Side-chain recognition between an antibody Fv and a GYD domain-containing protein

The starting design was an antibody Fv, made of heavy (HC) and light (LC) variable domains, that sat against a largely helical surface of a GYD domain-containing protein. Every structure and binding outcome described here came from computation, not experiment.

Target sequence: MSTQHTYRVIVRGTFDGLSPESRERLLAEVDAHGLTAMQFTTEGSLAYDRTLKHFSYRLVVVSDAADGEEMAAALAEDRVETALAGLGHGHGPLKSTVTDMDTMKINRRR

Starting design: VH: QVQLQESGPGLVKPSQTLSLTCSFSGFSLSEYSEAVGWIRQPSGKGLEWLAHIDYDGDTNYNPSLKSRLTISKDTSKNQVSLKITSVTAADTAVYFCAHIRLYTYNFRYWGQGTLVTVSS VL: DIQMTQSTSSLSASVGDRVTITCRASQSIGLRVNWYQQKPGKAVKLLIYYANNLWTGVPSRFSGSGSGTDYTLTISSLQQEDFATYFCQQAYSSPFTFGQGTKLEIK

The two are predicted to dock like this:
Amino acid sequence: MSTQHTYRVIVRGTFDGLSPESRERLLAEVDAHGLTAMQFTTEGSLAYDRTLKHFSYRLVVVSDAADGEEMAAALAEDRVETALAGLGHGHGPLKSTVTDMDTMKINRRR
Amino acid sequence: QVQLQESGPGLVKPSQTLSLTCSFSGFSLSEYSEAVGWIRQPSGKGLEWLAHIDYDGDTNYNPSLKSRLTISKDTSKNQVSLKITSVTAADTAVYFCAHIRLYTYNFRYWGQGTLVTVSS
Amino acid sequence: DIQMTQSTSSLSASVGDRVTITCRASQSIGLRVNWYQQKPGKAVKLLIYYANNLWTGVPSRFSGSGSGTDYTLTISSLQQEDFATYFCQQAYSSPFTFGQGTKLEIK
Repeated sequence: MSTQHTYRVIVRGTFDGLSPESRERLLAEVDAHGLTAMQFTTEGSLAYDRTLKHFSYRLVVVSDAADGEEMAAALAEDRVETALAGLGHGHGPLKSTVTDMDTMKINRRR
Repeated sequence: QVQLQESGPGLVKPSQTLSLTCSFSGFSLSEYSEAVGWIRQPSGKGLEWLAHIDYDGDTNYNPSLKSRLTISKDTSKNQVSLKITSVTAADTAVYFCAHIRLYTYNFRYWGQGTLVTVSS
Repeated sequence: DIQMTQSTSSLSASVGDRVTITCRASQSIGLRVNWYQQKPGKAVKLLIYYANNLWTGVPSRFSGSGSGTDYTLTISSLQQEDFATYFCQQAYSSPFTFGQGTKLEIK
């Protein structure tokens, strides 16, 4: 029987090969992708700025604890790739930072 | 946008070497966490994973066929090749190449397949 | 080697039906199951990965569930384009193996 953990994953990358149409759309929406995009969601919360160079996604991933943080990162990156493909935005390599929310309950010794 | 296309001989005689090439676009095999592999399907039968080669050049073979398989890549040409030696009628199948996501080992994008018949 | 068994090789159903296709692993494989759709003359399509994650472009009527050794693919309201053969695949260990397939046919 597997034990599932909840992870928070920040996936970072760069936009690549953006069409003029993609750039126009991203710039039109840029104000919605700043402070309000700092939350973690299952779908992923996209953040970027007017330079249209770097982006981040904040995701919640639930996966088998036995598969560890590498699996959580891979699943998050797959969701980001899906989201960017649906928007028609090209991207470079993805990098992930993973936090296991079920292991953050630490008995601090007193 | 991601596309893979297989090419092969169509017909191969028993005991010869079957050579297959996968040409792909929309991703680079030099990118972290990418791999390309081969799956075959005999007529009316299931799918059998054969081999894959990772972005870093690491090769992975189905143990039941390992002695007859060689997978290689040419990253600059976006190509992956598979050789199968000493073929028999049992090697008659449709051969697919596919993009593989590491860690989840899902086969994200497939070519349409190429039929290879082993017959005298 | 891990065997993946799809106990039903052929299943008949009508448009609008809820369809469930099952897959059993010969050992526990966690959530490491992927599902594929195959139609004659077409590229195989990934539907579901890691037991229950929907791949890009796949309609929401498809879902996956299961754990341990028993896994299911569900189509909540069957459409005409869903008549195809469906395969499960374990991603737990090499050699990566597929079920023998379940062909979904018009009733």

Numbering is sequential along each chain and follows no antibody scheme. Binder residues are marked HC or LC, and unmarked residues belong to the target.

Three binder arginines faced acidic side chains. HC Arg101 formed salt bridges with Glu77 and Asp78 and hydrogen-bonded to the Ala74 backbone, HC Arg108 paired with Asp78 and Glu81, and LC Arg32 paired with Asp67. HC Tyr103 lay against Glu70 and Ala74, and HC Thr104 against Met71. LC Tyr50 covered Ser63, Asp67, Met71 and Leu75, with hydrogen bonds to Asp67 and the Asp64 backbone. LC Tyr49 rested on Leu75 and Asp78, LC Asn53 hydrogen-bonded to Arg79, and LC Thr56 touched Thr82.

Step 1. LC N53F, in CDR-L2, was predicted to be advantageous. The asparagine's hydrogen bond to Arg79 gave way to a phenyl ring lying against both Leu75 and Arg79. An arginine offers a hydrocarbon stem and a flat face as well as a charge, and covering such surface together with the leucine probably outweighed the lost polar bond. This variant became the parent, the design on which further edits were made.

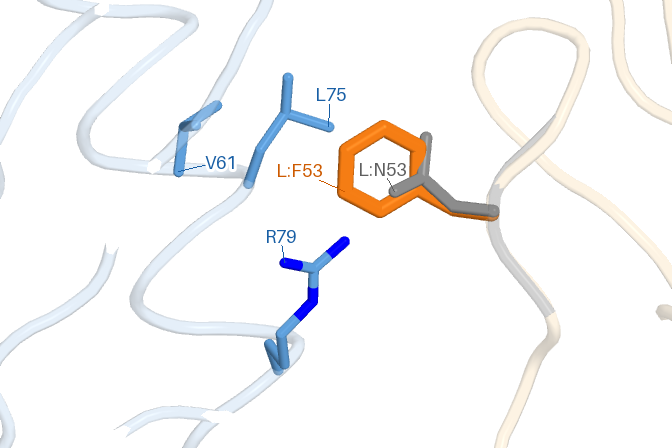
LC N53F beside target Val61, Leu75 and Arg79, with the old side chain in gray, the new one in orange and target residues in blue. Each close-up shows one of several predicted models, with close polar atoms joined by dashes; only those that persist from model to model count as bonds in the text.

Step 2. HC S33R, in CDR-H1, was predicted to strengthen binding greatly. The serine had made no lasting contact, whereas the longer arginine reached Ala74 and formed a salt bridge with Asp78. HC Arg101 switched from Glu77 to Glu81 and lost its bond to the Ala74 backbone, HC Thr104 left Met71, and LC Leu31 gained contact with Asp64. Another positive charge facing the acidic helix was the likely source of the gain, and the edit was carried forward.

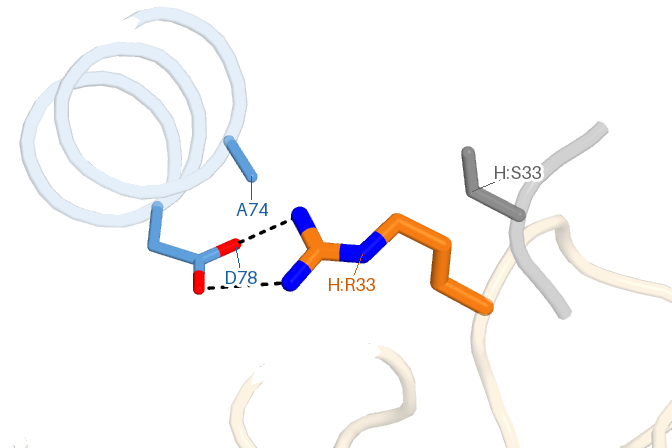
HC S33R with target Ala74 and Asp78.

Step 3. With LC Y50L, in CDR-L2, the modelled interface deteriorated sharply. Leucine has neither ring nor hydroxyl, and of the tyrosine's broad footprint it kept only Leu75, with no hydrogen bonds. The pose shifted: HC Arg33 gained Glu77 and HC Thr104 met Ala74 and Leu75, but HC Arg101 lost its Asp78 salt bridge and LC Leu31 left Gln4 and Ser63. The parent was kept.

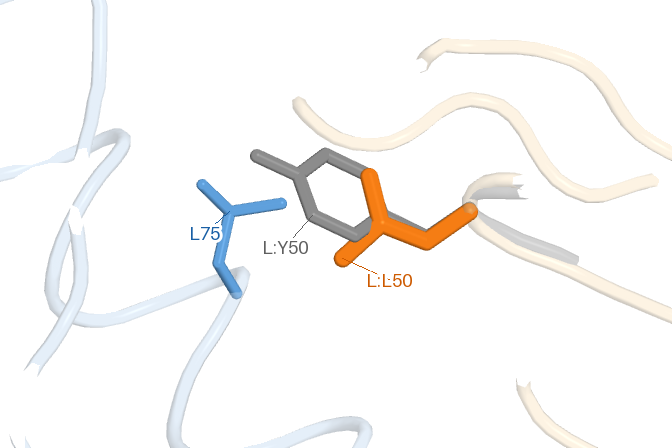
LC Y50L with target Leu75, the old binder laid onto the new pose.

Step 4. LC L31R, in CDR-L1, was computed to be highly unfavorable. Leucine had fitted against the strand residues Gln4, Ser63 and Asp64. Arginine replaced that packing with hydrogen bonds to Gln4 and the Val62 backbone. Although this patch is polar, a close fit apparently mattered more than bonds that must compete with water, and the leucine stayed.

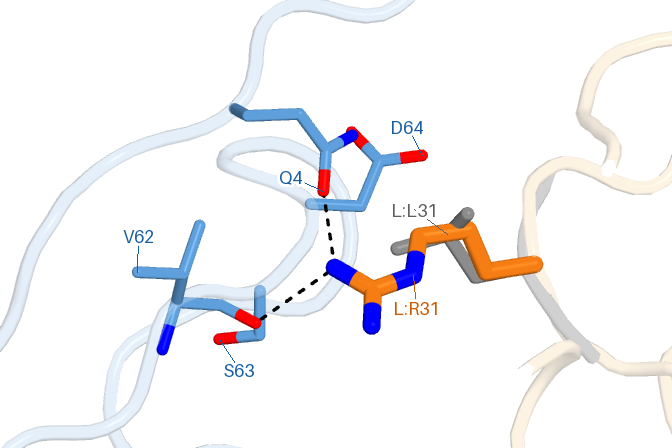
LC L31R with target Gln4, Val62, Ser63 and Asp64.

Step 5. LC G30A, also in CDR-L1, was predicted to be severely damaging and was dropped. Glycine had only grazed Ser2 and Asp64, while alanine settled against Asp64, so the contacts did not explain the result. The loop may have needed a backbone conformation that glycine adopts more easily.

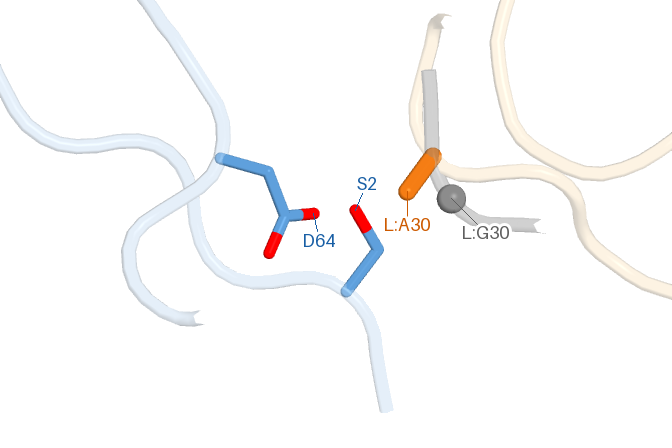
LC G30A with target Ser2 and Asp64.

Step 6. The CDR-H3 edit HC R108N was predicted to weaken binding. In the parent this arginine formed a salt bridge with Asp78, but the shorter, neutral asparagine found no stable partner. HC Thr104 regained Met71 without making up the loss. The charge pair thus seemed useful even with other arginines on the same aspartate, and the parent was unchanged.

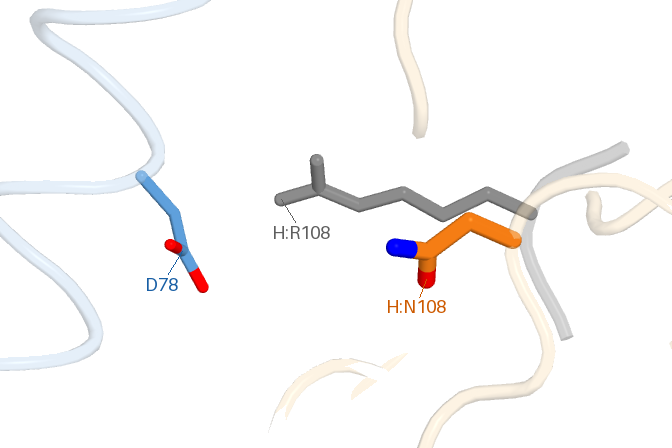
HC R108N with target Asp78.

Step 7. LC L31Q was predicted to be strongly deleterious and was set aside. Glutamine hydrogen-bonded to Gln4 but gave up the leucine's packing across Gln4, Ser63 and Asp64. Because a neutral side chain fared poorly here just as arginine had, lost packing was a better explanation than added charge.

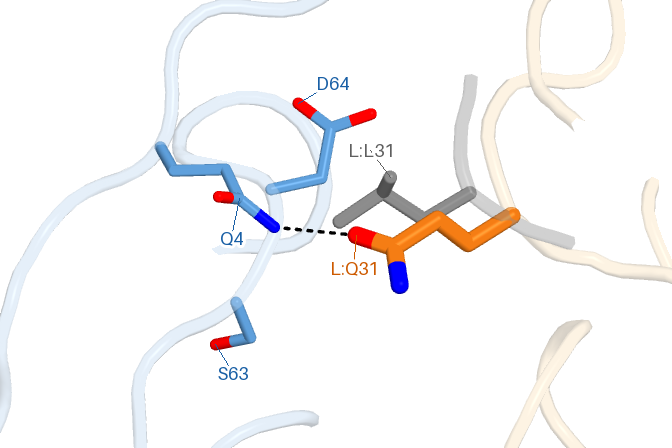
LC L31Q with target Gln4, Ser63 and Asp64.

Step 8. The modelled interface deteriorated markedly with LC Y50H. Histidine still lay against Met71 and Leu75 and made a hydrogen bond to Ser63, but the bonds to Asp67 and the Asp64 backbone disappeared. Its smaller ring presumably could not cover the hydrophobic patch and also reach those polar partners. Tyrosine was retained.

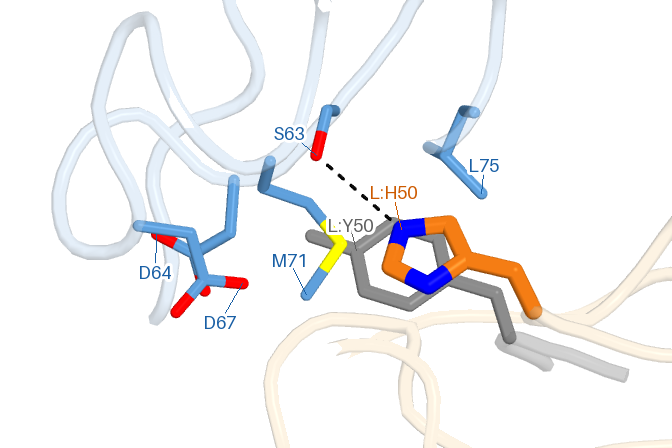
LC Y50H with target Ser63, Asp64, Asp67, Met71 and Leu75.

Step 9. LC F53Y was predicted to be neutral. Tyrosine rested on Leu75 and Arg79 as phenylalanine had, and its hydroxyl gained no bond to the target. The ring appeared to be the useful part, and the parent kept phenylalanine.

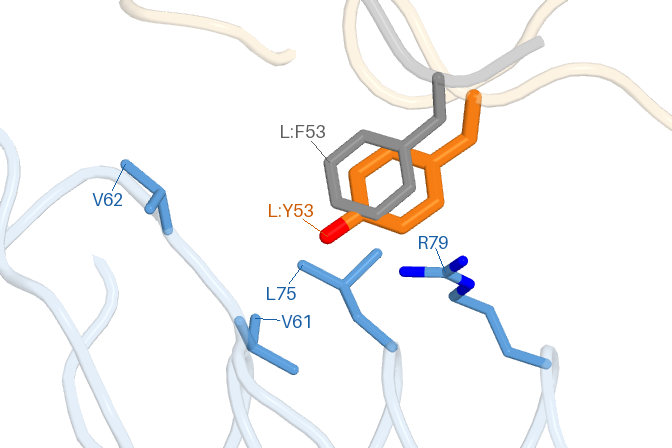
LC F53Y with target Val61, Val62, Leu75 and Arg79.

Step 10. LC R32V, in CDR-L1, was computed to be very unfavorable and was not adopted. The arginine had paired with Asp67, which a short, uncharged valine cannot do. The variant could not be placed reliably on the target, so its contacts were unknown and the lost salt bridge remained only a plausible cause.

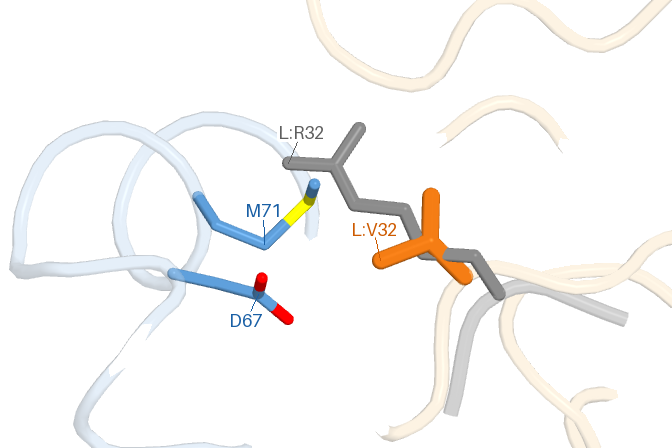
LC R32V with target Asp67 and Met71.

Step 11. At the same position, LC R32F was predicted to weaken binding greatly. The ring lay against Asp67 and Met71 but offered the carboxylate no countercharge. LC Leu31 lost Ser63 and Asp64, LC Tyr49 moved from Leu75 to Asp78, and HC Arg108 gained Glu81. Together with the valine result, this suggested that nonpolar contact could not replace the ion pair, and arginine stayed.

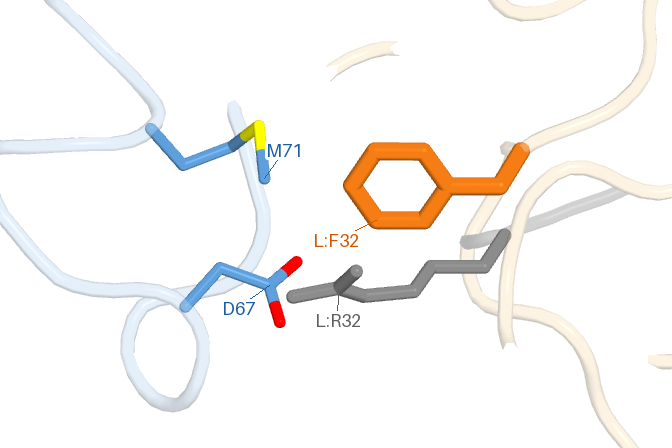
LC R32F with target Asp67 and Met71.

Step 12. HC R108S was predicted to be damaging and was discarded. Like asparagine, serine gave up the Asp78 salt bridge and held no persistent contact, while HC Thr104 again picked up Met71. The agreement between two small polar replacements pointed to a need for the arginine's reach and charge.

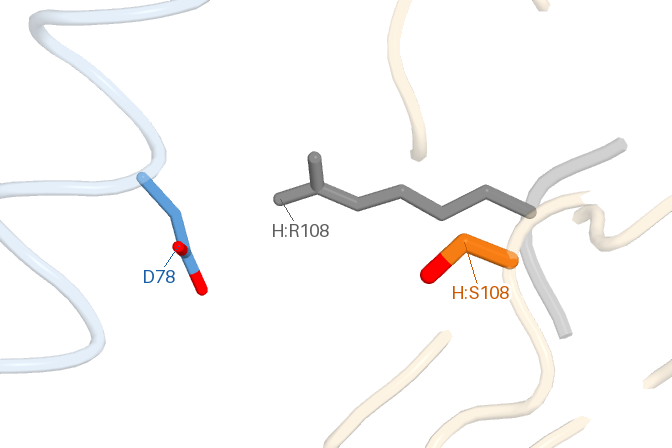
HC R108S with target Asp78.

Step 13. LC Y49N, a framework edit just before CDR-L2, was predicted to be highly deleterious. Tyrosine had pressed against Leu75, which asparagine scarcely reached. New salt bridges from HC Arg33 to Glu77 and from HC Arg108 to Glu81 did not rescue the variant, suggesting that extra charge pairs were no substitute for covering the leucine. The parent stood.

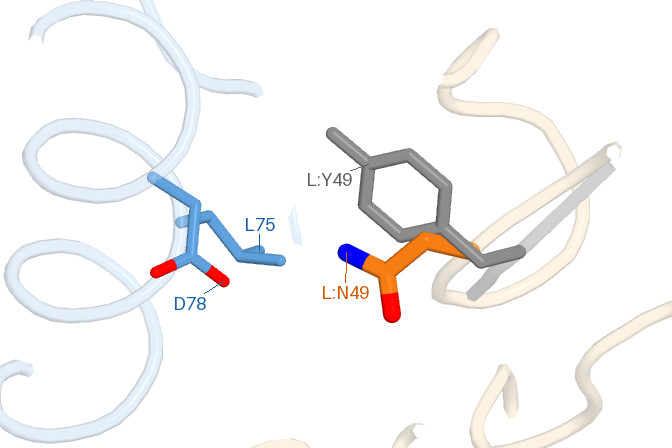
LC Y49N with target Leu75 and Asp78.

Step 14. LC F53W was predicted to be tolerated, with no clear gain. The larger indole kept Leu75 and Arg79 and extended to Val61. All three aromatic residues performed about equally, so a simple ring probably captured most of what this site offered, and phenylalanine remained.

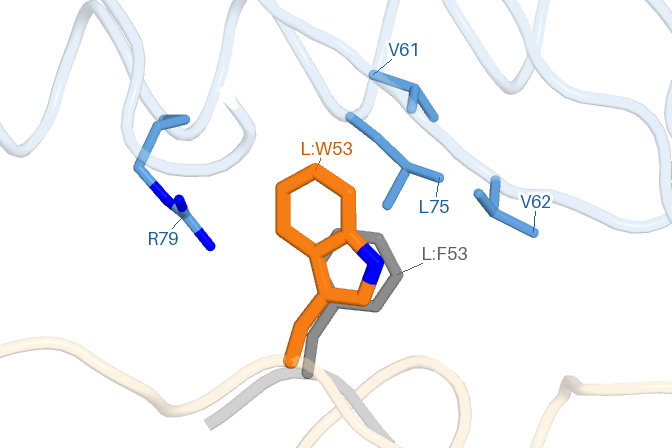
LC F53W with target Val61, Val62, Leu75 and Arg79.

Step 15. LC Y50W was computed to be unfavorable and was not kept. Tryptophan preserved contact with Ser63, Met71 and Leu75 but lost the tyrosine's hydrogen bonds. HC Arg33 gained Glu77, and HC Thor104 touched Ala74 and bonded to Asp78, while HC Arg101 lost its Asp78 salt bridge and LC Leu31 left Gln4 and Ser63. The broad ring may explain why the penalty was milder than with leucine or histidine.

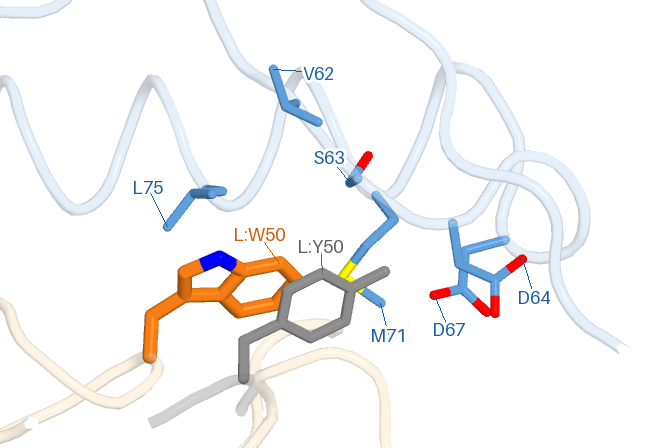
LC Y50W with target Val62, Ser63, Asp64, Asp67, Met71 and Leu75.

Step 16. Binding was predicted to weaken severely with LC Y50N. Asparagine touched only Leu75 and, although polar, reproduced neither hydrogen bond. The pose shifted, with the same gains and losses elsewhere as in step 3. That polar and nonpolar residues of similar size behaved alike implied that both were too small, and the parent was retained.

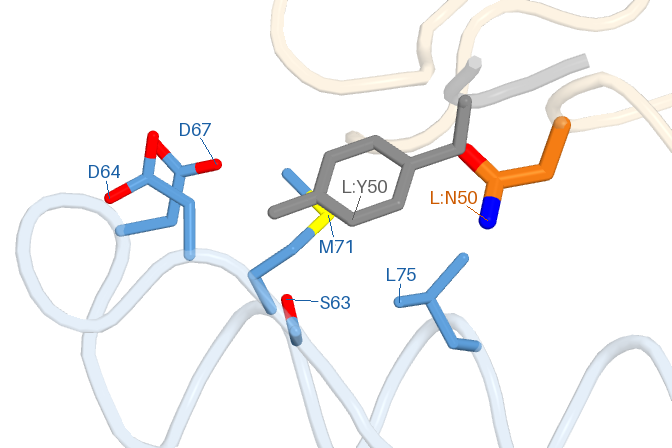
LC Y50N with target Ser63, Asp64, Asp67, Met71 and Leu75.

Step 17. With HC Y103P, in CDR-H3, the modelled interface improved. In the parent the tyrosine merely brushed Met71, whereas proline nestled against Met71 and Ala74, and the adjacent HC Thr104 regained Met71. The compact ring probably fitted this nonpolar part of the helix better, and it may also have stiffened the loop. The edit was kept.

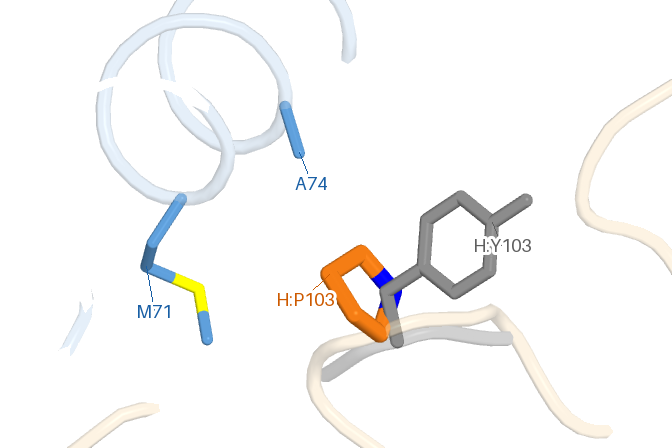
HC Y103P with target Met71 and Ala74.

The best design of the series combined LC N53F, HC S33R and HC Y103P. Its interface was modelled with confidence, and it was predicted to bind far better than the starting design.

Final design: VH: QVQLQESGPGLVKPSQTLSLTCSFSGFSLSEYREAVGWIRQPSGKGLEWLAHIDYDGDTNYNPSLKSRLTISKDTSKNQVSLKITSVTAADTAVYFCAHIRLPTYNFRYWGQGTLVTVSS VL: DIQMTQSTSSLSASVGDRVTITCRASQSIGLRVNWYQQKPGKAVKLLIYYANFLWTGVPSRFSGSGSGTDYTLTISSLQQEDFATYFCQQAYSSPFTFGQGTKLEIK

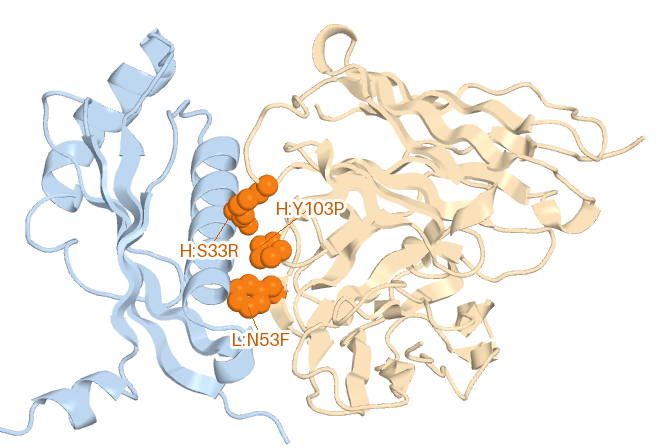
The whole final complex, with the target in pale blue, the binder in pale orange and the side chains that differ from the start as orange spheres.

The predictions favored long, positively charged side chains opposite the target's acidic helical residues. In the final design HC Arg33, HC Arg101 and HC Arg108 converged on Asp78, the first also reaching Glu77 and the second Glu81, while LC Arg32 paired with Asp67. Uncharged replacements were disfavored at HC 108 and more strongly at LC 32.

They also favored close cover of Met71, Ala74 and Leu75, supplied by tyrosine at LC 49 and LC 50, an aromatic ring at LC 53 and proline at HC 103. LC 53 accepted phenylalanine, tyrosine or tryptophan. At LC 50, nothing tried matched tyrosine, which joined broad packing to hydrogen bonds with Asp67 and the Asp64 backbone. Beside the target's strands, the preferred residues were leucine at LC 31 and glycine at LC 30.

By these predictions, a binder should avoid smaller side chains at LC 49 and LC 50, long polar ones at LC 31, even a methyl group at LC 30, and the exchange of a salt bridge for nonpolar contact. The computed gains came where a residue had made little contact or only a hydrogen bond, and where its replacement matched the surface opposite in charge or shape.